# Variants of a minibinder against elongation factor Ts

The target was elongation factor Ts from Chloroflexota, or possibly one domain of it: MAEITAKQIKELRDSTGAGIMDAKKALEESEGNVDKAVELLTAKGLASVEKRSGRATENGIVESYIHTGGRIGSIVQLSCETDFVARTDDFTKCAKEIAMQVAAMNPKAISKDDDNDLSDDEILESQAYIRDASKTVGEVVKELSAKVGENIVIMKIHRFEIGS

The starting design was an 89-residue minibinder: DNIFIDTVEKGLKPLKRVYQVLGDDVDGMEELYESLDDVISSIKEEPQYKETANEMKITLKKLVNAPNAKEKIKYINELLELLEKAKSQ

Folding the sequences together gives this model.
Amino acid sequence: MAEITAKQIKELRDSTGAGIMDAKKALEESEGNVDKAVELLTAKGLASVEKRSGRATENGIVESYIHTGGRIGSIVQLSCETDFVARTDDFTKCAKEIAMQVAAMNPKAISKDDDNDLSDDEILESQAYIRDASKTVGEVVKELSAKVGENIVIMKIHRFEIGS
Amino acid sequence: DNIFIDTVEKGLKPLKRVYQVLGDDVDGMEELYESLDDVISSIKEEPQYKETANEMKITLKKLVNAPNAKEKIKYINELLELLEKAKSQ
């Protein structure tokens, strides 16, 4: 029986966009078989094995978070392919939660670029999600994308803080 | 180099920032606390961490039950110290 390693979990997480605990459970249920684990994650809507990242996202929502007291706030553009998905509660709630994440964490970038020196907590999509420590923000977006069957992109962010 | 220890540590930093920056007026954190508990359970599965992971679980309960952001930050710092202890084992 193959021992499930941290490297296998990390690789499954990176290739599928699943959270670390979902990846761990899938490998355990598959007795270490990566292809089976991918199939399990995909069937549960926790992963995408097909790339949607190249599809145009001409729809979406702009959402904001203004913290109590009005001294910190943020605005996020979350983009998707159709107006239908943009109107769903799942999509709009995700945009609102990302706005709160931005307000709290003050990320310097949305995604990892080539050769950047930014740490994981300075890159929005690499940050641990404030509602679930087992997932990054990027993994939350990929999970939503898999659930609705559309490409979803965090297109723009802006953060405001009084005195900065 | 334990991926679950790293995951808990990376989850605690945003949580600490949430309470430092946003204060007491933060709700909906139950799922986050449950996710931290689940990852700590994976740390506990490794015998060398069993005692330290038990201490983490106790401290997490204190964090969940803490009445305000200041007390929550106190227990987050205690969890971070326990994670550093685990890394040295």

The binder met the target with its first two helices and the loop between them. On the target, the site ran from a helical patch around I20, M21 and K24, across a loop bearing I130, R131, D132 and A133, to a surface formed by H67, M100, A104 and M105.

All structures and binding effects described here were computed, and none was measured. Each step mutated the baseline, meaning the best design so far, and was compared with it.

1. S35N changed a helix 2 serine that lay against target D132 and hydrogen-bonded to the backbone of A133. The variant's predicted engagement with the target faded sharply. The asparagine bonded to D132 instead, and binder L36 and K10 lost their contacts with target A133 and D120, respectively. The longer side chain probably could not fit as closely against the target loop. S35 was retained.

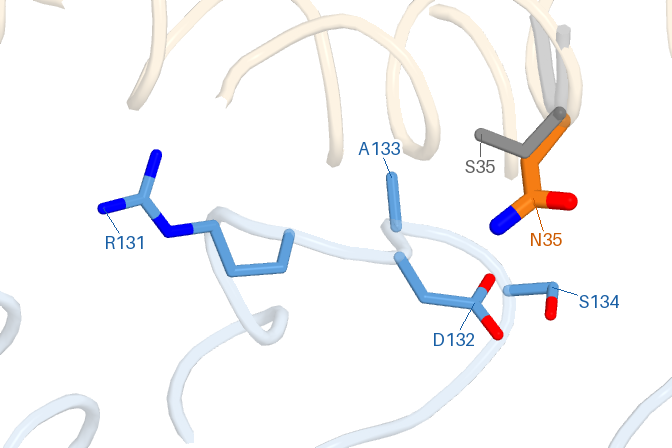
S35N is shown with the old side chain in gray, the new one in orange, and target R131, D132, A133 and S134 in blue. Dashes in these pictures mark polar contacts in a single prediction; the text goes by what most predictions agree on, which may be fewer bonds.

2. D25L replaced an aspartate in the binder's loop that rested on target T68. The modelled interaction suffered badly, and the mutation was dropped. The variant could not be placed reliably on the target, so its contacts offered no explanation. Aspartate often stabilizes turns, and leucine may have disturbed the loop's shape.

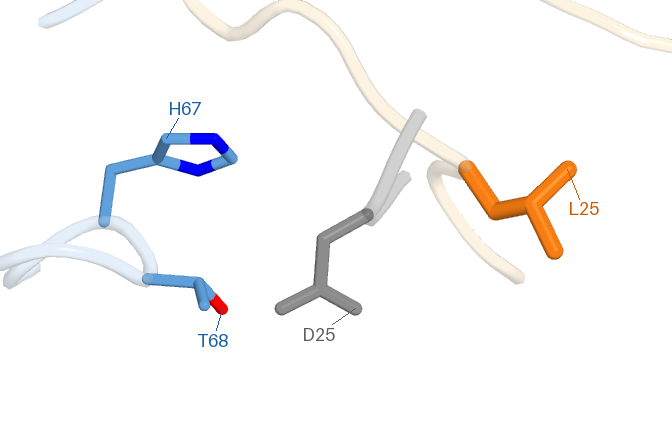
D25L is shown beside target H67 and T68.

3. R17F exchanged a helix 1 arginine that touched target M105 and sat near the like charge of target R159. The mutation was predicted to make the binder far less potent at binding than the baseline. No dependable binding mode emerged. Any relief of repulsion was apparently outweighed, perhaps because a rigid ring could not stand in for a flexible, polar-tipped chain. R17 stayed.

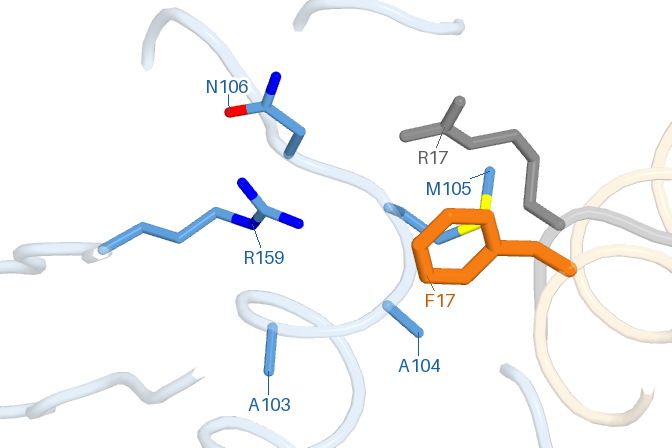
R17F is shown with target A104, M105, N106 and R159.

4. T7S took a methyl group from a helix 1 threonine that leaned on target I20. Relative to the baseline, computed affinity was lowered. The serine only grazed I20, and although contacts appeared around the binder's loop, the links from binder K10 to target D120 and from binder S35 to target A133 disappeared. The methyl group probably helped seat the helix, and T7 was kept.

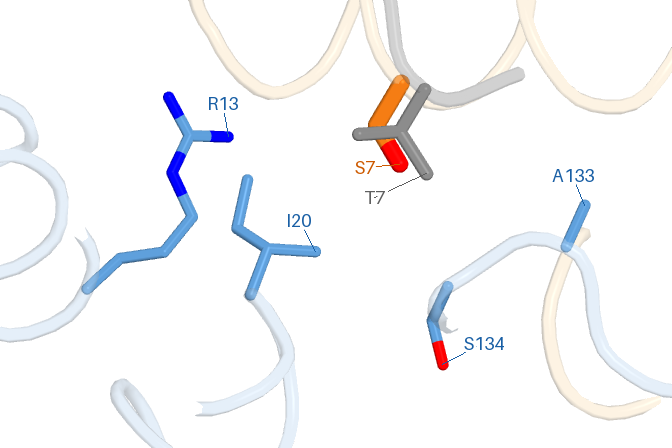
T7S is shown among target R13, I20, A133 and S134.

5. G28K, L32Y and D38I were made together. G28 in the binder's loop and L32 in helix 2 both made backbone hydrogen bonds to target R131, L32 also lay along target I130 through A133, and D38 brushed target M21. The predicted verdict on binding was much worse, and the set was discarded. The model gave no trustworthy placement. Larger residues may have crowded the target loop, but no single mutation could be blamed from this step.

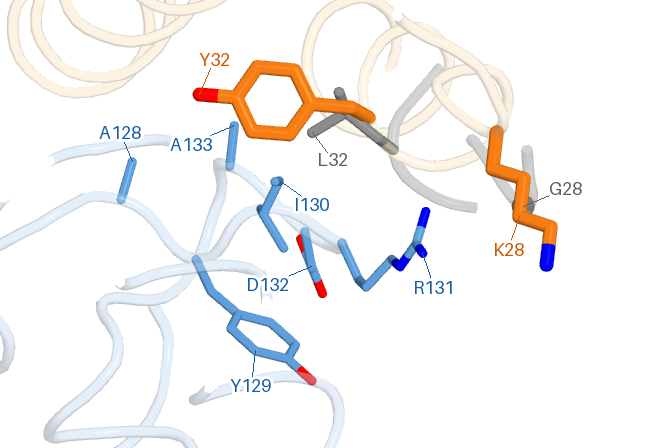
L32Y and G28K are shown along target residues A128 to A133.

6. F4W, D38M and E45H altered the residues facing the target's helical patch. Binder F4 covered target I20, M21 and K24, D38 skimmed M21, and E45 formed a salt bridge with K24 near target E28. Predicted engagement faded. The binder shifted, none of the new residues held a steady contact, and binder I3 left target A6 and I20, while contacts formed near target H67, I72 and A104. The combination seemed to release one end of the interface and was not kept.

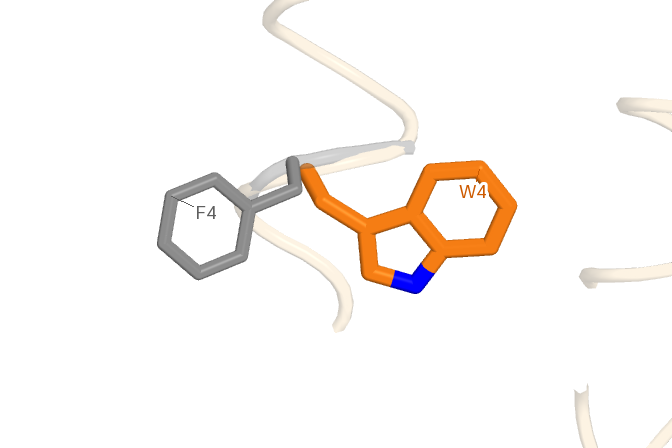
F4W is shown with the old binder laid onto the new pose and no target residue close enough to draw.

7. L22F enlarged a helix 1 leucine that sat against target H67, M100 and A104, with a backbone hydrogen bond to H67. The modelled interaction benefited. Phenylalanine preserved those contacts and also reached target Y65 and A103. The broader ring probably filled this largely nonpolar, partly aromatic surface more completely. L22F entered the baseline.

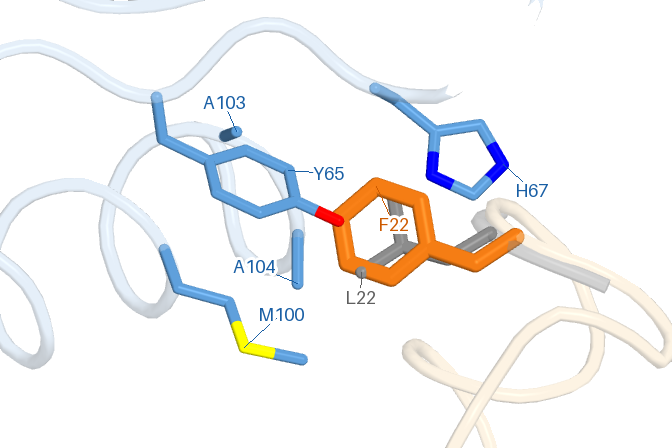
L22F is shown with target Y65, H67, M100, A103 and A104.

8. E31G removed a helix 2 glutamate that lay near the like charge of target D132. The mutation was predicted to make the binder more potent at binding, and it was carried forward. The glycine scarcely met target R131, but binder S35 now also nestled against target A133. Removing the repulsion plausibly let helix 2 settle closer to the loop, even though glycine usually costs a helix some stability.

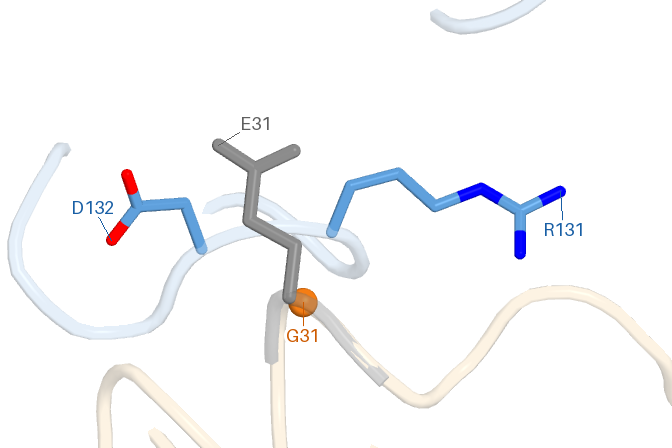
E31G is shown next to target R131 and D132.

9. K13R swapped a helix 1 lysine that, in this baseline, touched target D121 and formed a salt bridge with it. Computed affinity was neither clearly raised nor lowered. Arginine made the same contacts, suggesting that either long, positive side chain served equally well. The baseline kept K13.

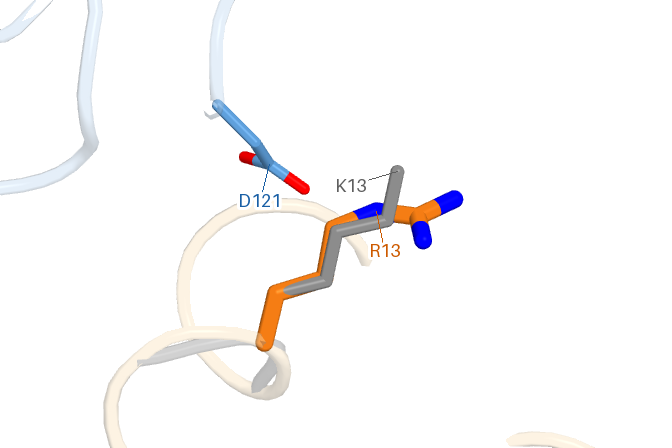
K13R is shown with target D121.

10. F4V shrank the helix 1 phenylalanine, which then rested on target I20 and K24. The predicted verdict on binding was far worse, and no reliable bound arrangement was found. Valine was probably too short to cover the patch, and its branching may also have weakened the start of the helix. F4 remained.

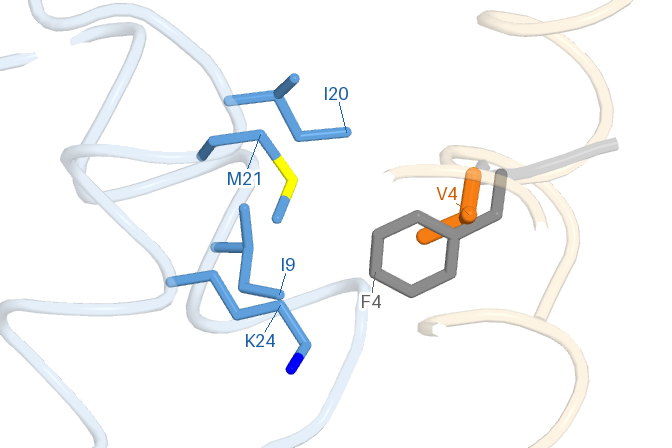
F4V is shown facing target I9, I20, M21 and K24.

11. L32Y, now alone, replaced the leucine that lay along target I130 through A133 and shared a backbone-to-backbone hydrogen bond with R131. Predicted engagement fell steeply. Tyrosine still touched I130, D132 and A133 but lost R131, hydrogen bond included. Elsewhere, binder F22 left target Y65, and binder K13 lost its salt bridge. The bulky ring likely pushed the backbones apart, and it was rejected.

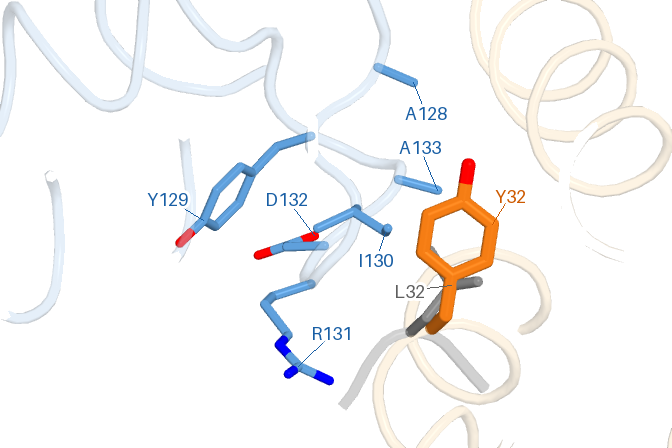
L32Y is shown against target residues A128 to A133.

12. L32V put a smaller residue in place of the same leucine on the target loop. The modelled interaction was essentially unaffected. Valine touched only target R131 but held the backbone hydrogen bond, while binder P14 gained contact with target I130. Set beside the tyrosine result, this suggested that backbone pairing mattered more than the breadth of side-chain contact. L32 stayed in the baseline.

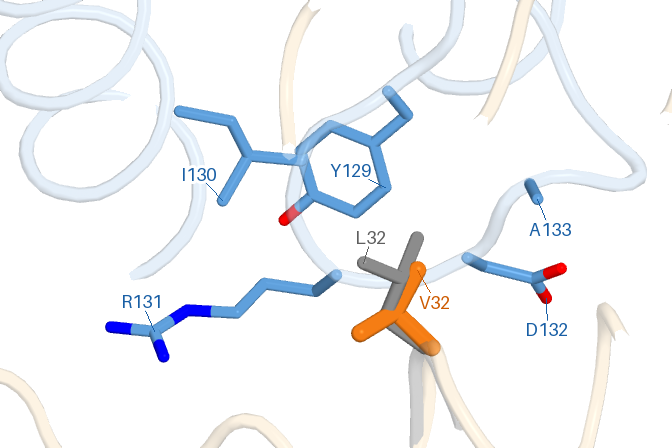
L32V is shown against target residues Y129 to A133.

13. I3N, V18R and S42D came as a set. In helix 1, I3 contacted target A6, I9 and I20, and V18 met target I130, while S42 in helix 2 lay against target K24. The set was predicted to leave the binder far less potent at binding, and it was dropped. No credible complex resulted. Putting polar or charged groups at nonpolar contacts was a plausible cause, though the individual effects were not separated.

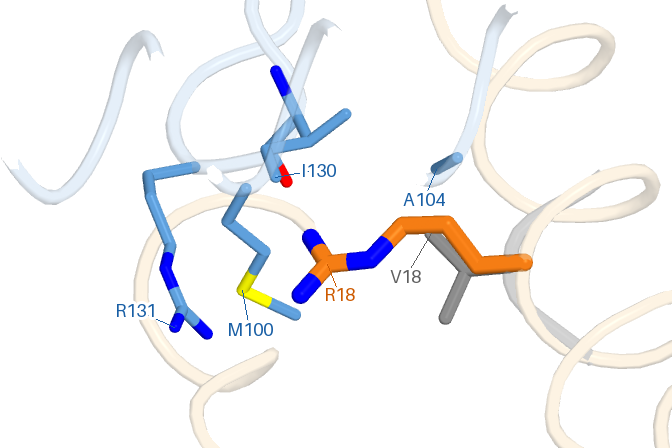
V18R is shown near target M100, A104, I130 and R131, with the variant laid onto the earlier design's pose.

14. V39L lengthened a helix 2 valine that touched target M21. Relative to the baseline, computed affinity was raised. Leucine reached both M21 and target A133, although binder D25 gave up contacts with target H67 and T68. The extra length probably bridged the target's helical patch and its loop, and leucine also tends to suit helices better than valine. V39L was adopted.

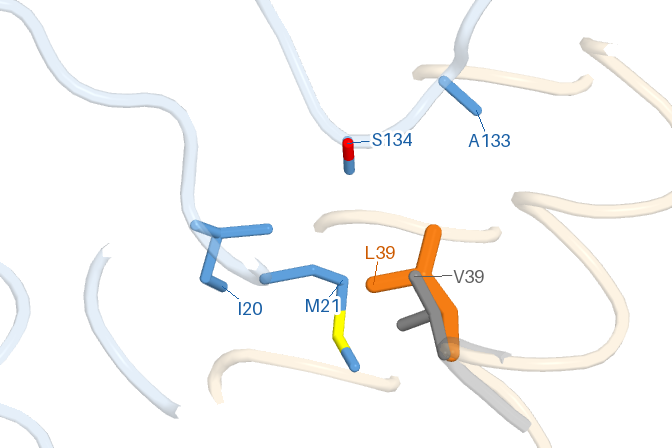
V39L is shown with target I20, M21, A133 and S134.

15. F4W, F22D and D25T changed both ends of the interface. Binder F4 lay on target I20, M21 and K24, F22 occupied the surface around target Y65, H67 and M100, and D25 lightly touched H67. The predicted verdict on binding was much worse, with no convincing placement on the target. A charge in place of the F22 ring seemed a likely contributor, but it was not tested alone. The baseline stood.

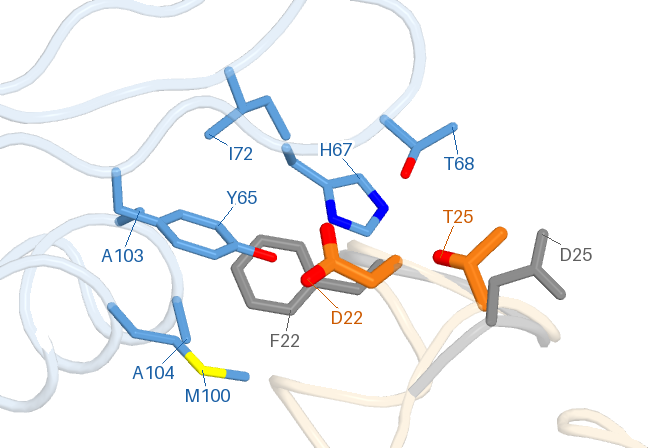
F22D and D25T are shown near target Y65, H67, T68, M100 and A104, with the variant laid onto the earlier design's pose.

16. P14A, L32M and L83V were combined. P14 in helix 1 touched target M105 and A128, L32 paired with the backbone of target R131 and contacted R131 through A133, and L83 in helix 4 had no lasting target contact. Predicted engagement intensified, and all three were kept. A14 retained M105, M32 held the backbone bond while trading D132 for I130, and V83 stayed off the interface. Binder K13 lost its salt bridge to target D121. Removing a proline may have steadied helix 1, and flexible methionine may have fitted the loop well, but the gain could not be assigned to any one mutation.

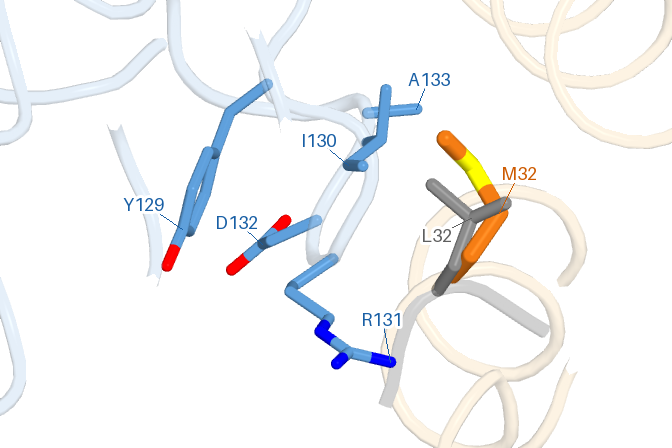
L32M is shown along target residues Y129 to A133.

17. K10A, S41D and S42E altered a helix 1 lysine salt-bridged to target D120 and two helix 2 serines. S41 had no steady partner, while S42 hydrogen-bonded to target K24. The modelled interaction was about unchanged. A10 lost its bridge, and E42 touched target M21 and formed a bridge with K24, which binder E45 relinquished. Binder F4 also lost target I9 and M21, while binder V21 gained target I72 and A104. Gains and losses may have cancelled, and the set was not adopted.

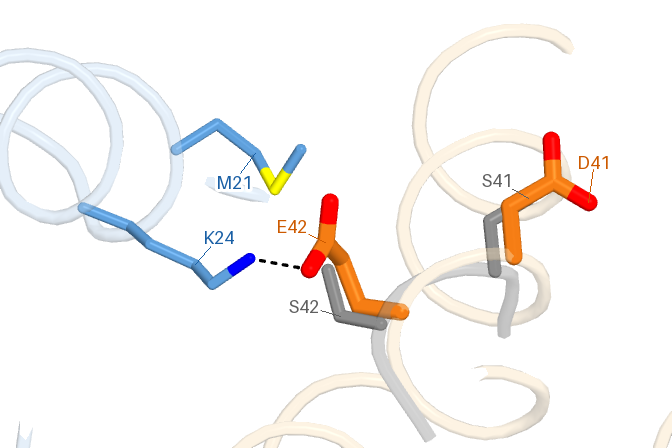
S42E and S41D are shown with target M21 and K24.

The best design came from step 16 and carried P14A, L22F, E31G, L32M, V39L and L83V. It was predicted to bind far better than the start, and its interface was modelled with confidence.

Its sequence was: DNIFIDTVEKGLKALKRVYQVFGDDVDGMEGMYESLDDLISSIKEEPQYKETANEMKITLKKLVNAPNAKEKIKYINELLELVEKAKSQ

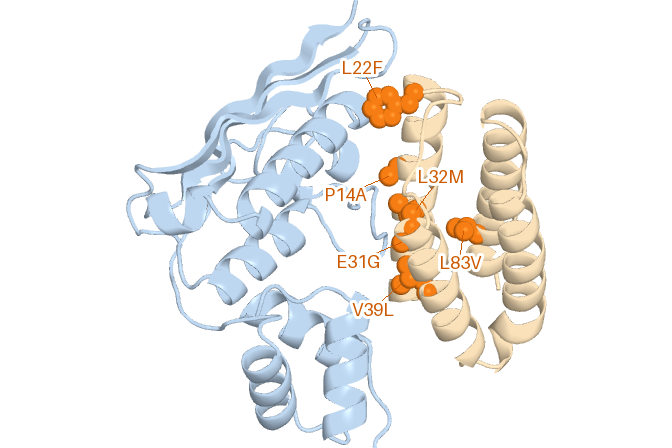
The whole final complex is shown with the target in pale blue, the binder in pale orange, and side chains that differ from the start as orange spheres.

Overall, the predictions favored a binder with nonpolar anchors at both ends of the site and a close fit to the target loop between them. At one end, phenylalanine at binder position 22 suited the surface formed by target Y65, H67, M100, A103 and A104. At the other, binder I3, F4 and T7 covered the patch around target I20, and leucine at position 39 spanned target M21 and A133. In the middle, binder V18 met target I130, and position 32 needed a side chain that allowed backbone pairing with target R131, as leucine, valine and methionine did. Nearby, the models preferred serine to asparagine at binder position 35, and glycine to glutamate at position 31, beside target D132.

The predictions disfavored shrinking binder F4 or T7, placing tyrosine at position 32, and replacing R17 or D25 with the hydrophobic residues tried. Polar or charged residues at binder positions 3, 18 and 22 also fared poorly, though only in combinations. The salt bridges to target K24, D120 and D121 appeared more open to change than the nonpolar anchors or the backbone pairing.